Biochemist: The target is a bacterial acyltransferase, possibly one domain of it, and the binder is a nanobody. Which surface does the nanobody cover?
Target sequence: MRPGSYAICCDHISIGDEVVLRPGTMLFGSEHCGNSVNITIEDFVLIGSGVHIYTSNHEFADPNQAIFFQGHKPVEPVLIRRGVWIGANAIILPGVTIGTNSVVGAGSVVTKDVPPYVVVAGQPAKIIKQIK
Starting nanobody sequence: QVQLVESGGGLVQAGGSLRLSCTASGYTGSFFFMAWYRQAPGKERELVAAISFIGDTYYADSVKGRFTISRDNTKNTVSLQMDSLKPEDTAVYYCNALQVDEERDEIYDFWGQGTQVTVSS

Computed backbone of the complex, before any changes:
């Protein structure tokens, strides 16, 4: 990881070869998955500054949020496939798979799976270009 | 300002070959994707082949095994080698390049003007 990046529960995070993580990016792994990896970042992934990846709602690593007792949410793994580029300040919600060679525009909030070979942007992120 | 210029189109007999080339000018970085699309009269534009900045390729089923996409990042050039051409390959072929500008956090989608490929029977 580059200086200024942060990972919680590193034992549950898998990072491939030639991955770039820019400063301010936060990877919120969860222990609740037992021994299972719950954030996977494959080879040649480029992640911009200030990106946040969550694996469950109510991640308590954000001390500024009010405590809510709506019940516990299950851990939902995040998978970032090979060759993905994630723009600065994007937010990746639990359970999302970002398909091979796709782009997430800066500042996007990714709430659903992203197919391979597309560009998504917005809050919530929507497909703005399909390569294939 | 970025401009994409295609070359290499023309008239060829069925079974023949053509090599399309597309060079980007006015750009100093690398494109995230470069691709070739085509549009036959009365049809929607369709992807033919694409190549990512890491060299991963994609081909439409109709051209697999006959067409080969390649790129030269030092010249910002993408090429399409088209072998075993069929009359169904007749179309205007467009170069496409996707720029991801990390400094401006912007995504730009550039298109060439197109080059005609005509395959006679």
């Amino acid at each position: 990881m580059r200086p200024g990046s942060y990972a919680i529960c590193c034992d549950h995070i898998s990072i491939g070869d030639e991955v770039v993580l820019r400063p301010g990016t936060m990877l919120f792994g969860s222990e609740h998955c037992g021994n299972s990896v719950n954030i996977t970042i494959e080879d040649f992934v480029l992640i911009g500054s200030g990106v946040h990846i969550y694996t469950s709602n109510h991640e308590f690593a954000d001390p500024n949020q009010a405590i809510f007792f709506q019940g516990h949410k299950p851990v939902e793994p995040v998978l970032i496939r090979r060759g993905v580029w994630i723009g600065a300040n994007a937010i990746i919600l639990p359970g999302v798979t970002i398909g091979t060679n796709s782009v997430v525009g800066a500042g996007s909030v990714v709430t659903k799976d992203v197919p391979p070979y597309v560009v998504v942007a917005g809050q919530p992120a929507k497909i703005i270009k399909q390569i294939k | 300002q970025v401009q994409l210029v295609e070359s290499g189109g023309g008239l060829v007999q069925a079974g023949g070959s053509l090599r399309l080339s597309c060079t980007a000018s006015g750009y100093t970085g690398s494109f995230f994707f470069m691709a070739w699309y085509r549009q036959a009269p009365g049809k929607e534009r369709e992807l033919v082949a694409a190549i990512s900045f890491i060299g991963d390729t994609y081909y439409a089923d109709s051209v697999k095994g006959r067409f080969t996409i390649s790129r030269d990042n030092t010249k910002n050039t993408v090429s399409l080698q088209m072998d075993s051409l069929k009359p169904e390959d007749t179309a205007v072929y467009y170069c496409n390049a996707l720029q991801v500008d990390e400094e401006r956090d912007e995504i730009y989608d550039f298109w060439g003007q197109g080059t005609q490929v005509t395959v006679s029977s």

Structural biologist: It covers a mixed surface, mostly loops, with a few strand residues such as V119 and K129. The target offers greasy and aromatic side chains (F44, W85, V103, Y117, I131) alongside positive ones (R22, R82, K129, K132). On the nanobody, numbered straight along its chain, three acids answer the positive charges: D56 pairs with the target's R82, E102 with R22 and D109 with K129. F32, F33, I54, Y58, V100 and I107 cover much of the greasy part.

Structures and outcomes alike are computed: each effect comes from comparing how a prediction model scores the interfaces, and nothing here is measured. A variant replaces the parent sequence only if its predicted affinity is higher.

Biochemist: Start with E102D. E102, in CDR3, forms a salt bridge with the target's R22 and lies against W85. What does the shorter acid do?

Structural biologist: Predicted affinity stays about level, so E102 remains in the parent sequence. D102 keeps both the salt bridge and the W85 contact. Presumably the negative charge matters more here than the length of the side chain.

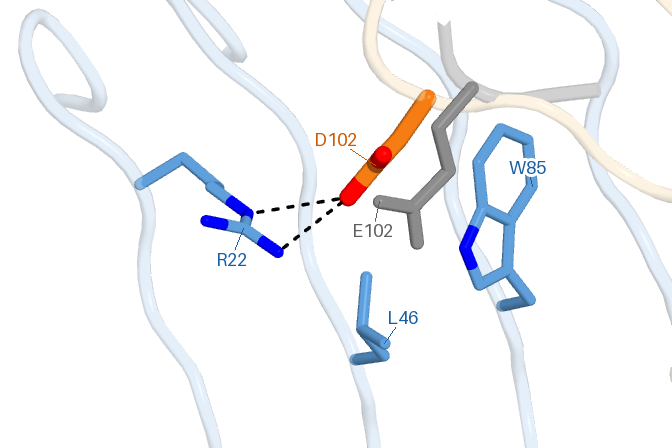
Close-up of E102D with the target's R22, L46 and W85; the old side chain is gray, the new one orange and the target blue. These views use one predicted model apiece and draw its polar contacts as dashes; the discussion ignores those that don't recur across predictions.

Biochemist: Next is F32Y+L98V. F32, in CDR1, sits against the target's W85 and V103, while L98, in CDR3, only grazes V103, V119 and K129.

Structural biologist: There is no real change in predicted affinity, and neither change is kept. Y32 holds on to W85 and V103, reaches N101 and S102, and adds side-chain hydrogen bonds to the backbone of G83, N101 and S102. V98 settles against K129. The extra hydrogen bonds bring no predicted gain, and the contacts don't say why.

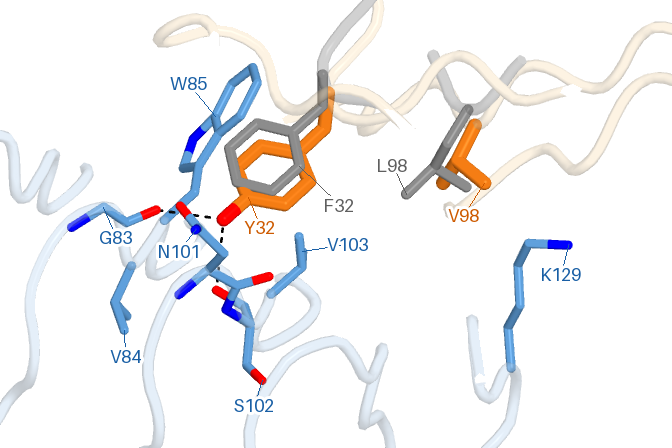
Close-up of F32Y+L98V with the target's G83, V84, W85, N101, S102, V103 and K129.

Biochemist: Now Y58N+Q99R. Y58, in CDR2, rests on the target's Y117 and K132. Q99, in CDR3, has no lasting contact.

Structural biologist: Predicted affinity rises, and both changes are carried forward. N58 still meets Y117 and gains a side-chain hydrogen bond to the backbone of I131, though the one Y37 made there is lost. R99 touches nothing lasting. The contacts point towards N58, whose polar side chain suits exposed backbone, but the two changes were never separated.

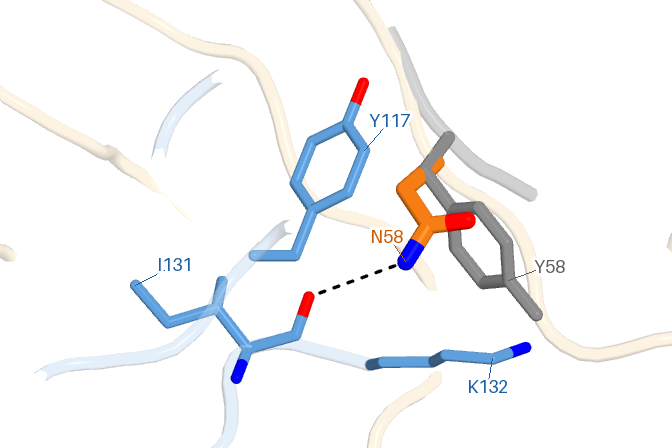
Close-up of Y58N with the target's Y117, I131 and K132.

Biochemist: On that new parent, take F32K+D56G+D105E. F32 contacts the target's W85, N101 and V103. D56, in CDR2, pairs with R82 and hydrogen-bonds to N101. D105, in CDR3, lies against A106.

Structural biologist: Predicted affinity falls sharply. The model no longer places the nanobody with confidence, so there are no new contacts to read. Swapping an aromatic for a positive charge and deleting an acid that faces R82 are both plausible causes, but the trio can't be divided.

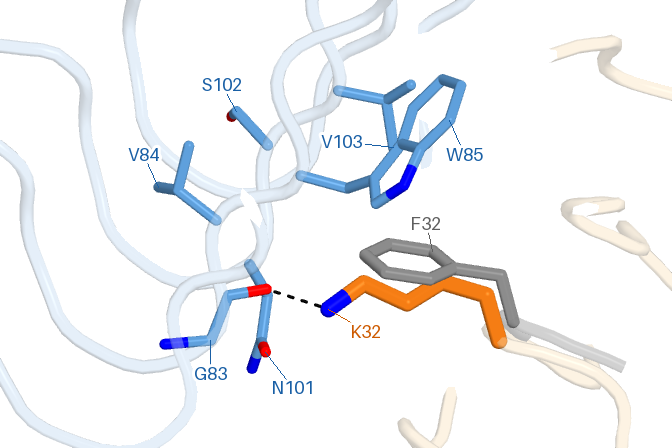
Close-up of F32K with the target's G83, V84, W85, N101, S102 and V103.

Biochemist: What about I54L+D105G+E106A? I54, in CDR2, nestles against the target's F44 and R82, D105 meets A106, and E106 has no lasting contact.

Structural biologist: Here predicted affinity falls, though the binding pose survives. L54 keeps both of its partners. G105 only skims W85 and A106, and A106 of the nanobody just grazes W85. The thinner contact at 105 may contribute, since glycine has no side chain, but the changes came together.

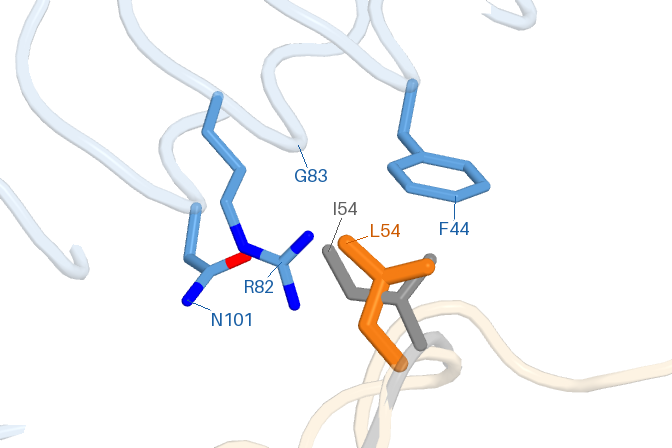
Close-up of I54L with the target's F44, R82, G83 and N101.

Biochemist: Consider F33L+N96S+D105A. F33, in CDR1, touches the target's N101, Y117 and I131. N96, in CDR3, hydrogen-bonds to K129, and D105 again meets A106.

Structural biologist: The drop in predicted affinity is large, and the model loses its hold on the pose. All three replacements are smaller than the originals, so lost contact is a reasonable guess. Which one matters most remains open.

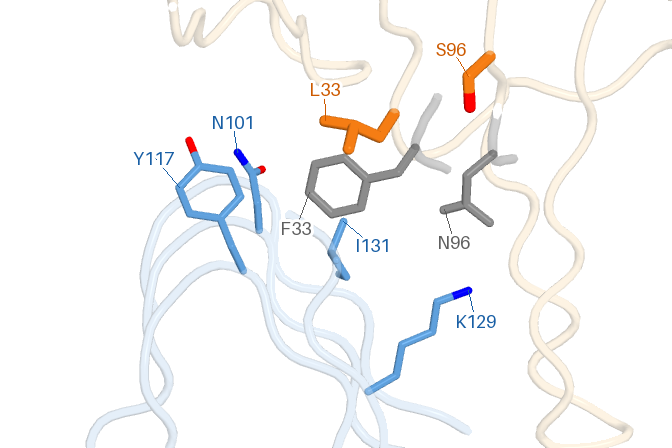
Close-up of F33L+N96S with the target's N101, Y117, K129 and I131.

Biochemist: Then I54E+V100D, two acids for two greasy residues. I54 lies on the target's F44 and R82, and V100, in CDR3, on W85.

Structural biologist: Predicted affinity falls far, again without a trustworthy pose. Although R82 is positive, a charge at either position would also face an aromatic ring, F44 or W85, which may cost more than it returns. The pair leaves the blame shared.

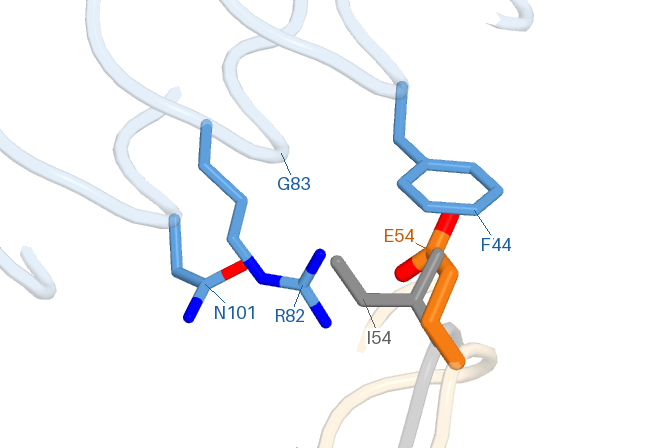
Close-up of I54E, laid onto the earlier design's pose, with the target's F44, R82 and G83 and N101.

Biochemist: F33V+V100F keeps both positions greasy but shifts the bulk. F33 contacts the target's N101, Y117 and I131; V100 contacts W85.

Structural biologist: That too brings a steep fall in predicted affinity, and no reliable contacts remain. Since both new residues are hydrophobic, greasiness alone can't be enough. Size probably matters at one position or both.

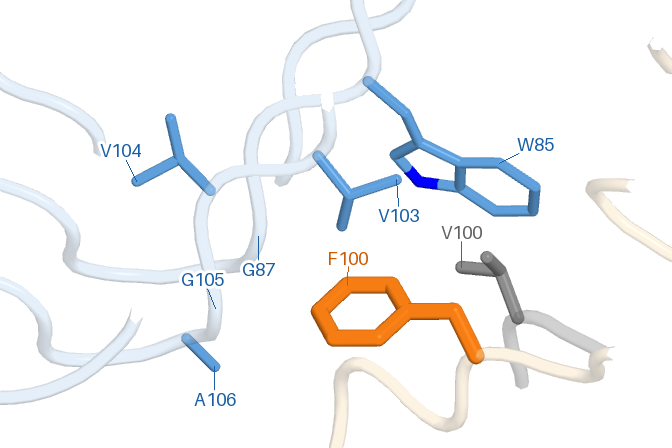
Close-up of V100F with the target's W85, G87, V103, V104, G105 and A106.

Biochemist: D105T is a single change. D105 rests against the target's A106. Does its charge count?

Structural biologist: Apparently not much: predicted affinity is about the same, and D105 stays. T105 still sits on A106. Elsewhere F32 gains S102, while Y37's hydrogen bond to the backbone of Q130, N96's to K129 and I107's contact with V103 all disappear. A small polar residue seems to serve as well as the acid beside an alanine.

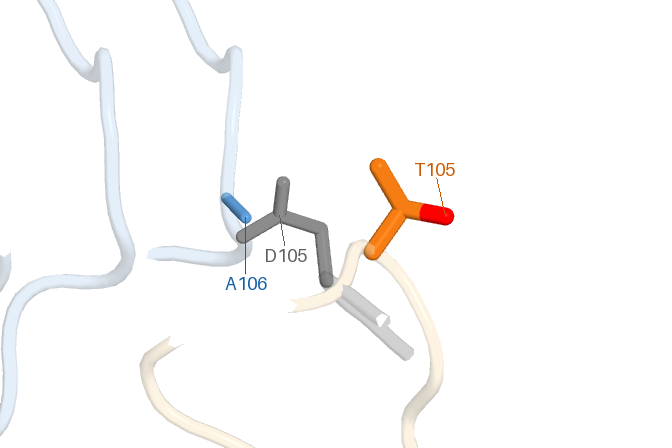
Close-up of D105T with the target's A106, the old binder laid onto the new pose.

Biochemist: F32L+E102Y+D105L, then. F32 covers the target's W85, N101 and V103, E102 pairs with R22 and touches W85, and D105 meets A106.

Structural biologist: Predicted affinity drops heavily, and the pose can't be trusted. The variant gives up an aromatic ring near W85 and the negative charge facing R22. Either loss could hurt, but nothing here separates them from D105L.

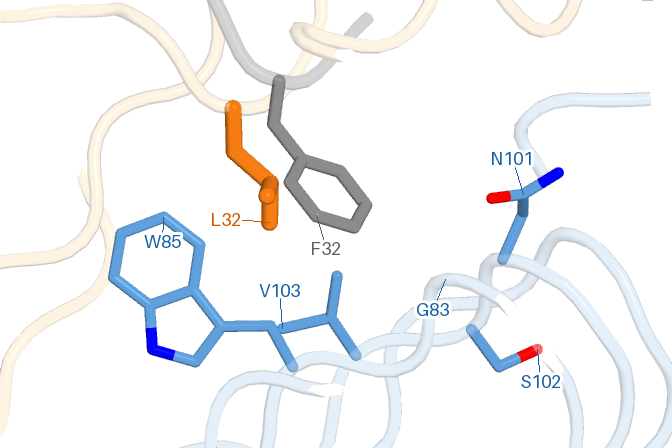
Close-up of F32L with the target's G83, W85, N101, S102 and V103.

Biochemist: Next, T57L+D105Y. T57, in CDR2, scarcely reaches the target's Y117, and D105 lies on A106.

Structural biologist: Predicted affinity falls, less drastically than in the last variant. L57 does no more than T57 did. Y105 spreads over A88 and A106, but E102 loses W85, and I107 trades V103 for V119. Perhaps the bulky tyrosine disturbs its CDR3 neighbors; the shifts are consistent with that but don't prove it.

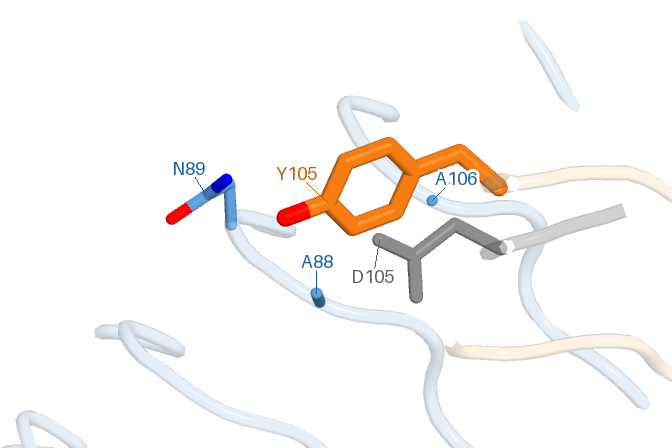
Close-up of D105Y with the target's A88, N89 and A106.

Biochemist: S52T+D105G+Y108G puts two glycines in CDR3. S52, in CDR2, just reaches the target's N101, D105 meets A106, and Y108 makes no lasting contact.

Structural biologist: Predicted affinity again falls. T52 sits more firmly against N101, but G105 hardly meets A106 and G108 meets nothing. F33 leaves N101 and Y117 for K129, and L98 lets go of K129. F53 gains W85 and E102 gains L46, evidently without making up the difference. The glycines may loosen CDR3, though the trio hides each one's share.

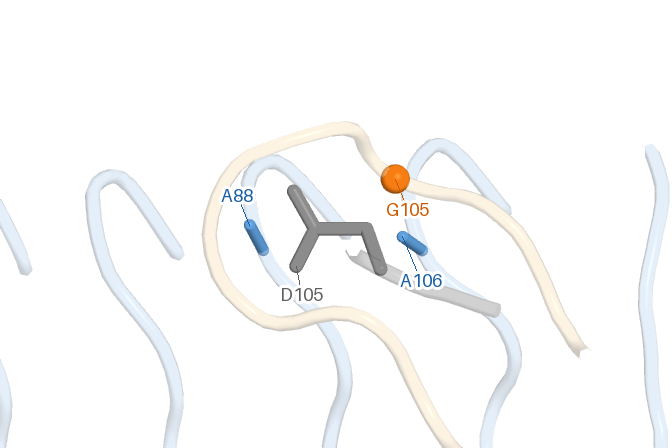
Close-up of D105G with the target's A88 and A106.

Biochemist: How about L98Q+D105F+D109R? L98 leans on the target's K129, D105 on A106, and D109, in CDR3, forms a salt bridge with K129.

Structural biologist: Predicted affinity collapses, along with confidence in the pose. D109R would set a positive charge near the positive K129, so repulsion is a fair suspicion. L98Q and D105F may add to it.

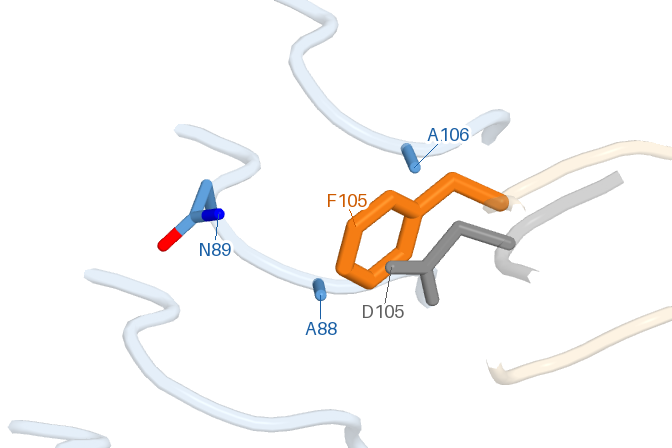
Close-up of D105F, laid onto the earlier design's pose, with the target's A88, N89 and A106.

Biochemist: D56A tests one residue alone. D56 pairs with the target's R82 and both hydrogen-bonds to and rests against N101.

Structural biologist: By itself it sends predicted affinity down sharply, and the model can't settle on a pose. Alanine can neither pair with R82 nor hydrogen-bond through its side chain, which probably explains the loss.

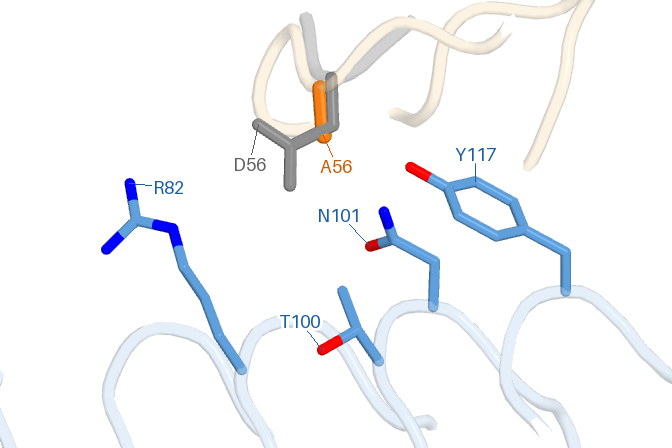
Close-up of D56A with the target's R82, T100, N101 and Y117.

Biochemist: Now S30T+F33I+E106A. S30 and E106 have no lasting contacts; F33 touches the target's N101, Y117 and I131.

Structural biologist: Predicted affinity rises, and all three changes join the parent sequence. I33 keeps Y117 and I131 but gives up N101, while F32 gains S102. T30 and the nanobody's A106 still touch nothing lasting. Isoleucine evidently can serve at 33, but the contacts don't explain the gain or show which change earns it.

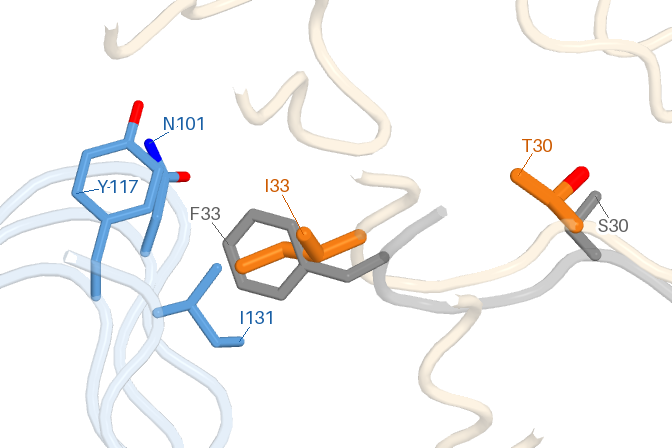
Close-up of S30T+F33I with the target's N101, Y117 and I131.

Biochemist: From there, I33D+S52A+N58I. I33 lies on the target's Y117 and I131, S52 on N101, and N58 on Y117.

Structural biologist: The result is a large fall in predicted affinity and no dependable pose. An acid at 33 would put a charge against greasy and aromatic neighbors, a likely problem, but the other two changes can't be cleared from this variant.

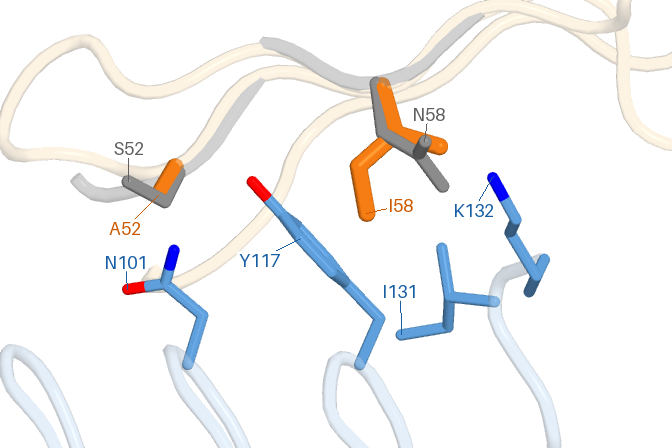
Close-up of S52A+N58I, laid onto the earlier design's pose, with the target's N101, Y117, I131 and K132.

Biochemist: D109P stands alone. D109 contacts the target's K129 and forms a salt bridge with it.

Structural biologist: Predicted affinity falls severely, and the pose is lost. Proline removes the charge that answers K129 and also stiffens the loop. Either effect could be responsible.

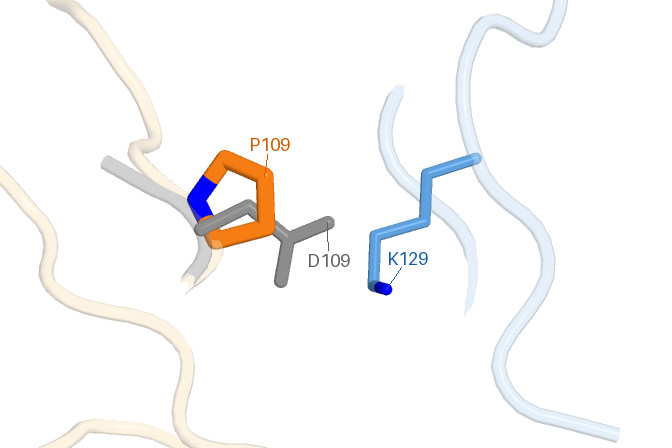
Close-up of D109P, laid onto the earlier design's pose, with the target's K129.

Biochemist: And N58I without companions? N58 rests against the target's Y117.

Structural biologist: Alone, it raises predicted affinity and enters the parent sequence. I58 meets Y117 and K132. Y37's hydrogen bond moves from the backbone of Q130 to that of I131, and N96 loses its bond to K129. A greasy side chain probably suits Y117 and the carbon chain of K132. So the earlier failure with I33D and S52A most likely stems from those two changes.

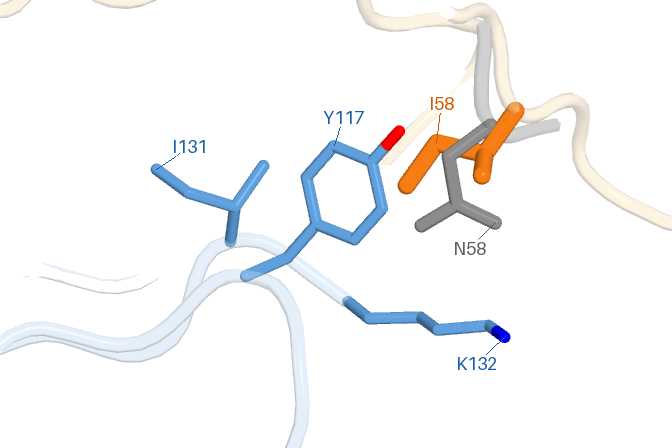
Close-up of N58I with the target's Y117, I131 and K132.

Biochemist: Which design ends up best?

Structural biologist: This last one. It carries S30T, F33I, Y58I, Q99R and E106A relative to the start, and its predicted affinity is far higher.
Best design sequence: QVQLVESGGGLVQAGGSLRLSCTASGYTGTFFIMAWYRQAPGKERELVAAISFIGDTIYADSVKGRFTISRDNTKNTVSLQMDSLKPEDTAVYYCNALRVDEERDAIYDFWGQGTQVTVSS

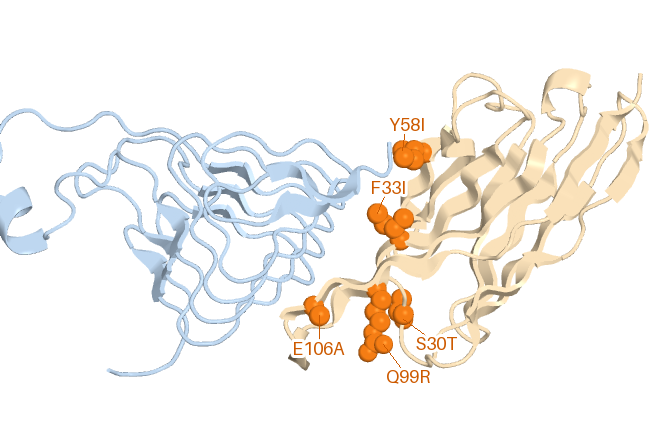
The whole final complex, with the target pale blue, the binder pale orange and the side chains that differ from the start as orange spheres.

Biochemist: So what does this target want from a binder?

Structural biologist: The predictions favor negative charge at three places. D56, facing R82 and N101, and D109, facing K129, have the clearest support, because a single change at either is very costly. At 102 an acid facing R22 looks right, and aspartate does about as well as glutamate.

Between the acids, the surface favors greasy side chains. Isoleucine at 58, against Y117 and K132, is backed by a single change. Isoleucine also works at 33, though its own share of the gain is unknown, and leucine and valine there appear only in failed combinations. An aromatic at 32 is a sound choice near W85: tyrosine holds level, while lysine and leucine fail in company. Isoleucine at 54 and valine at 100 are worth keeping, with the same doubt about their replacements.

Position 105 accepts threonine in place of aspartate; glycine and larger residues there come only in losing combinations, so they are risks and not proven faults. Above all, avoid removing the acids at 56 and 109, and be wary of placing charges against the greasy patches.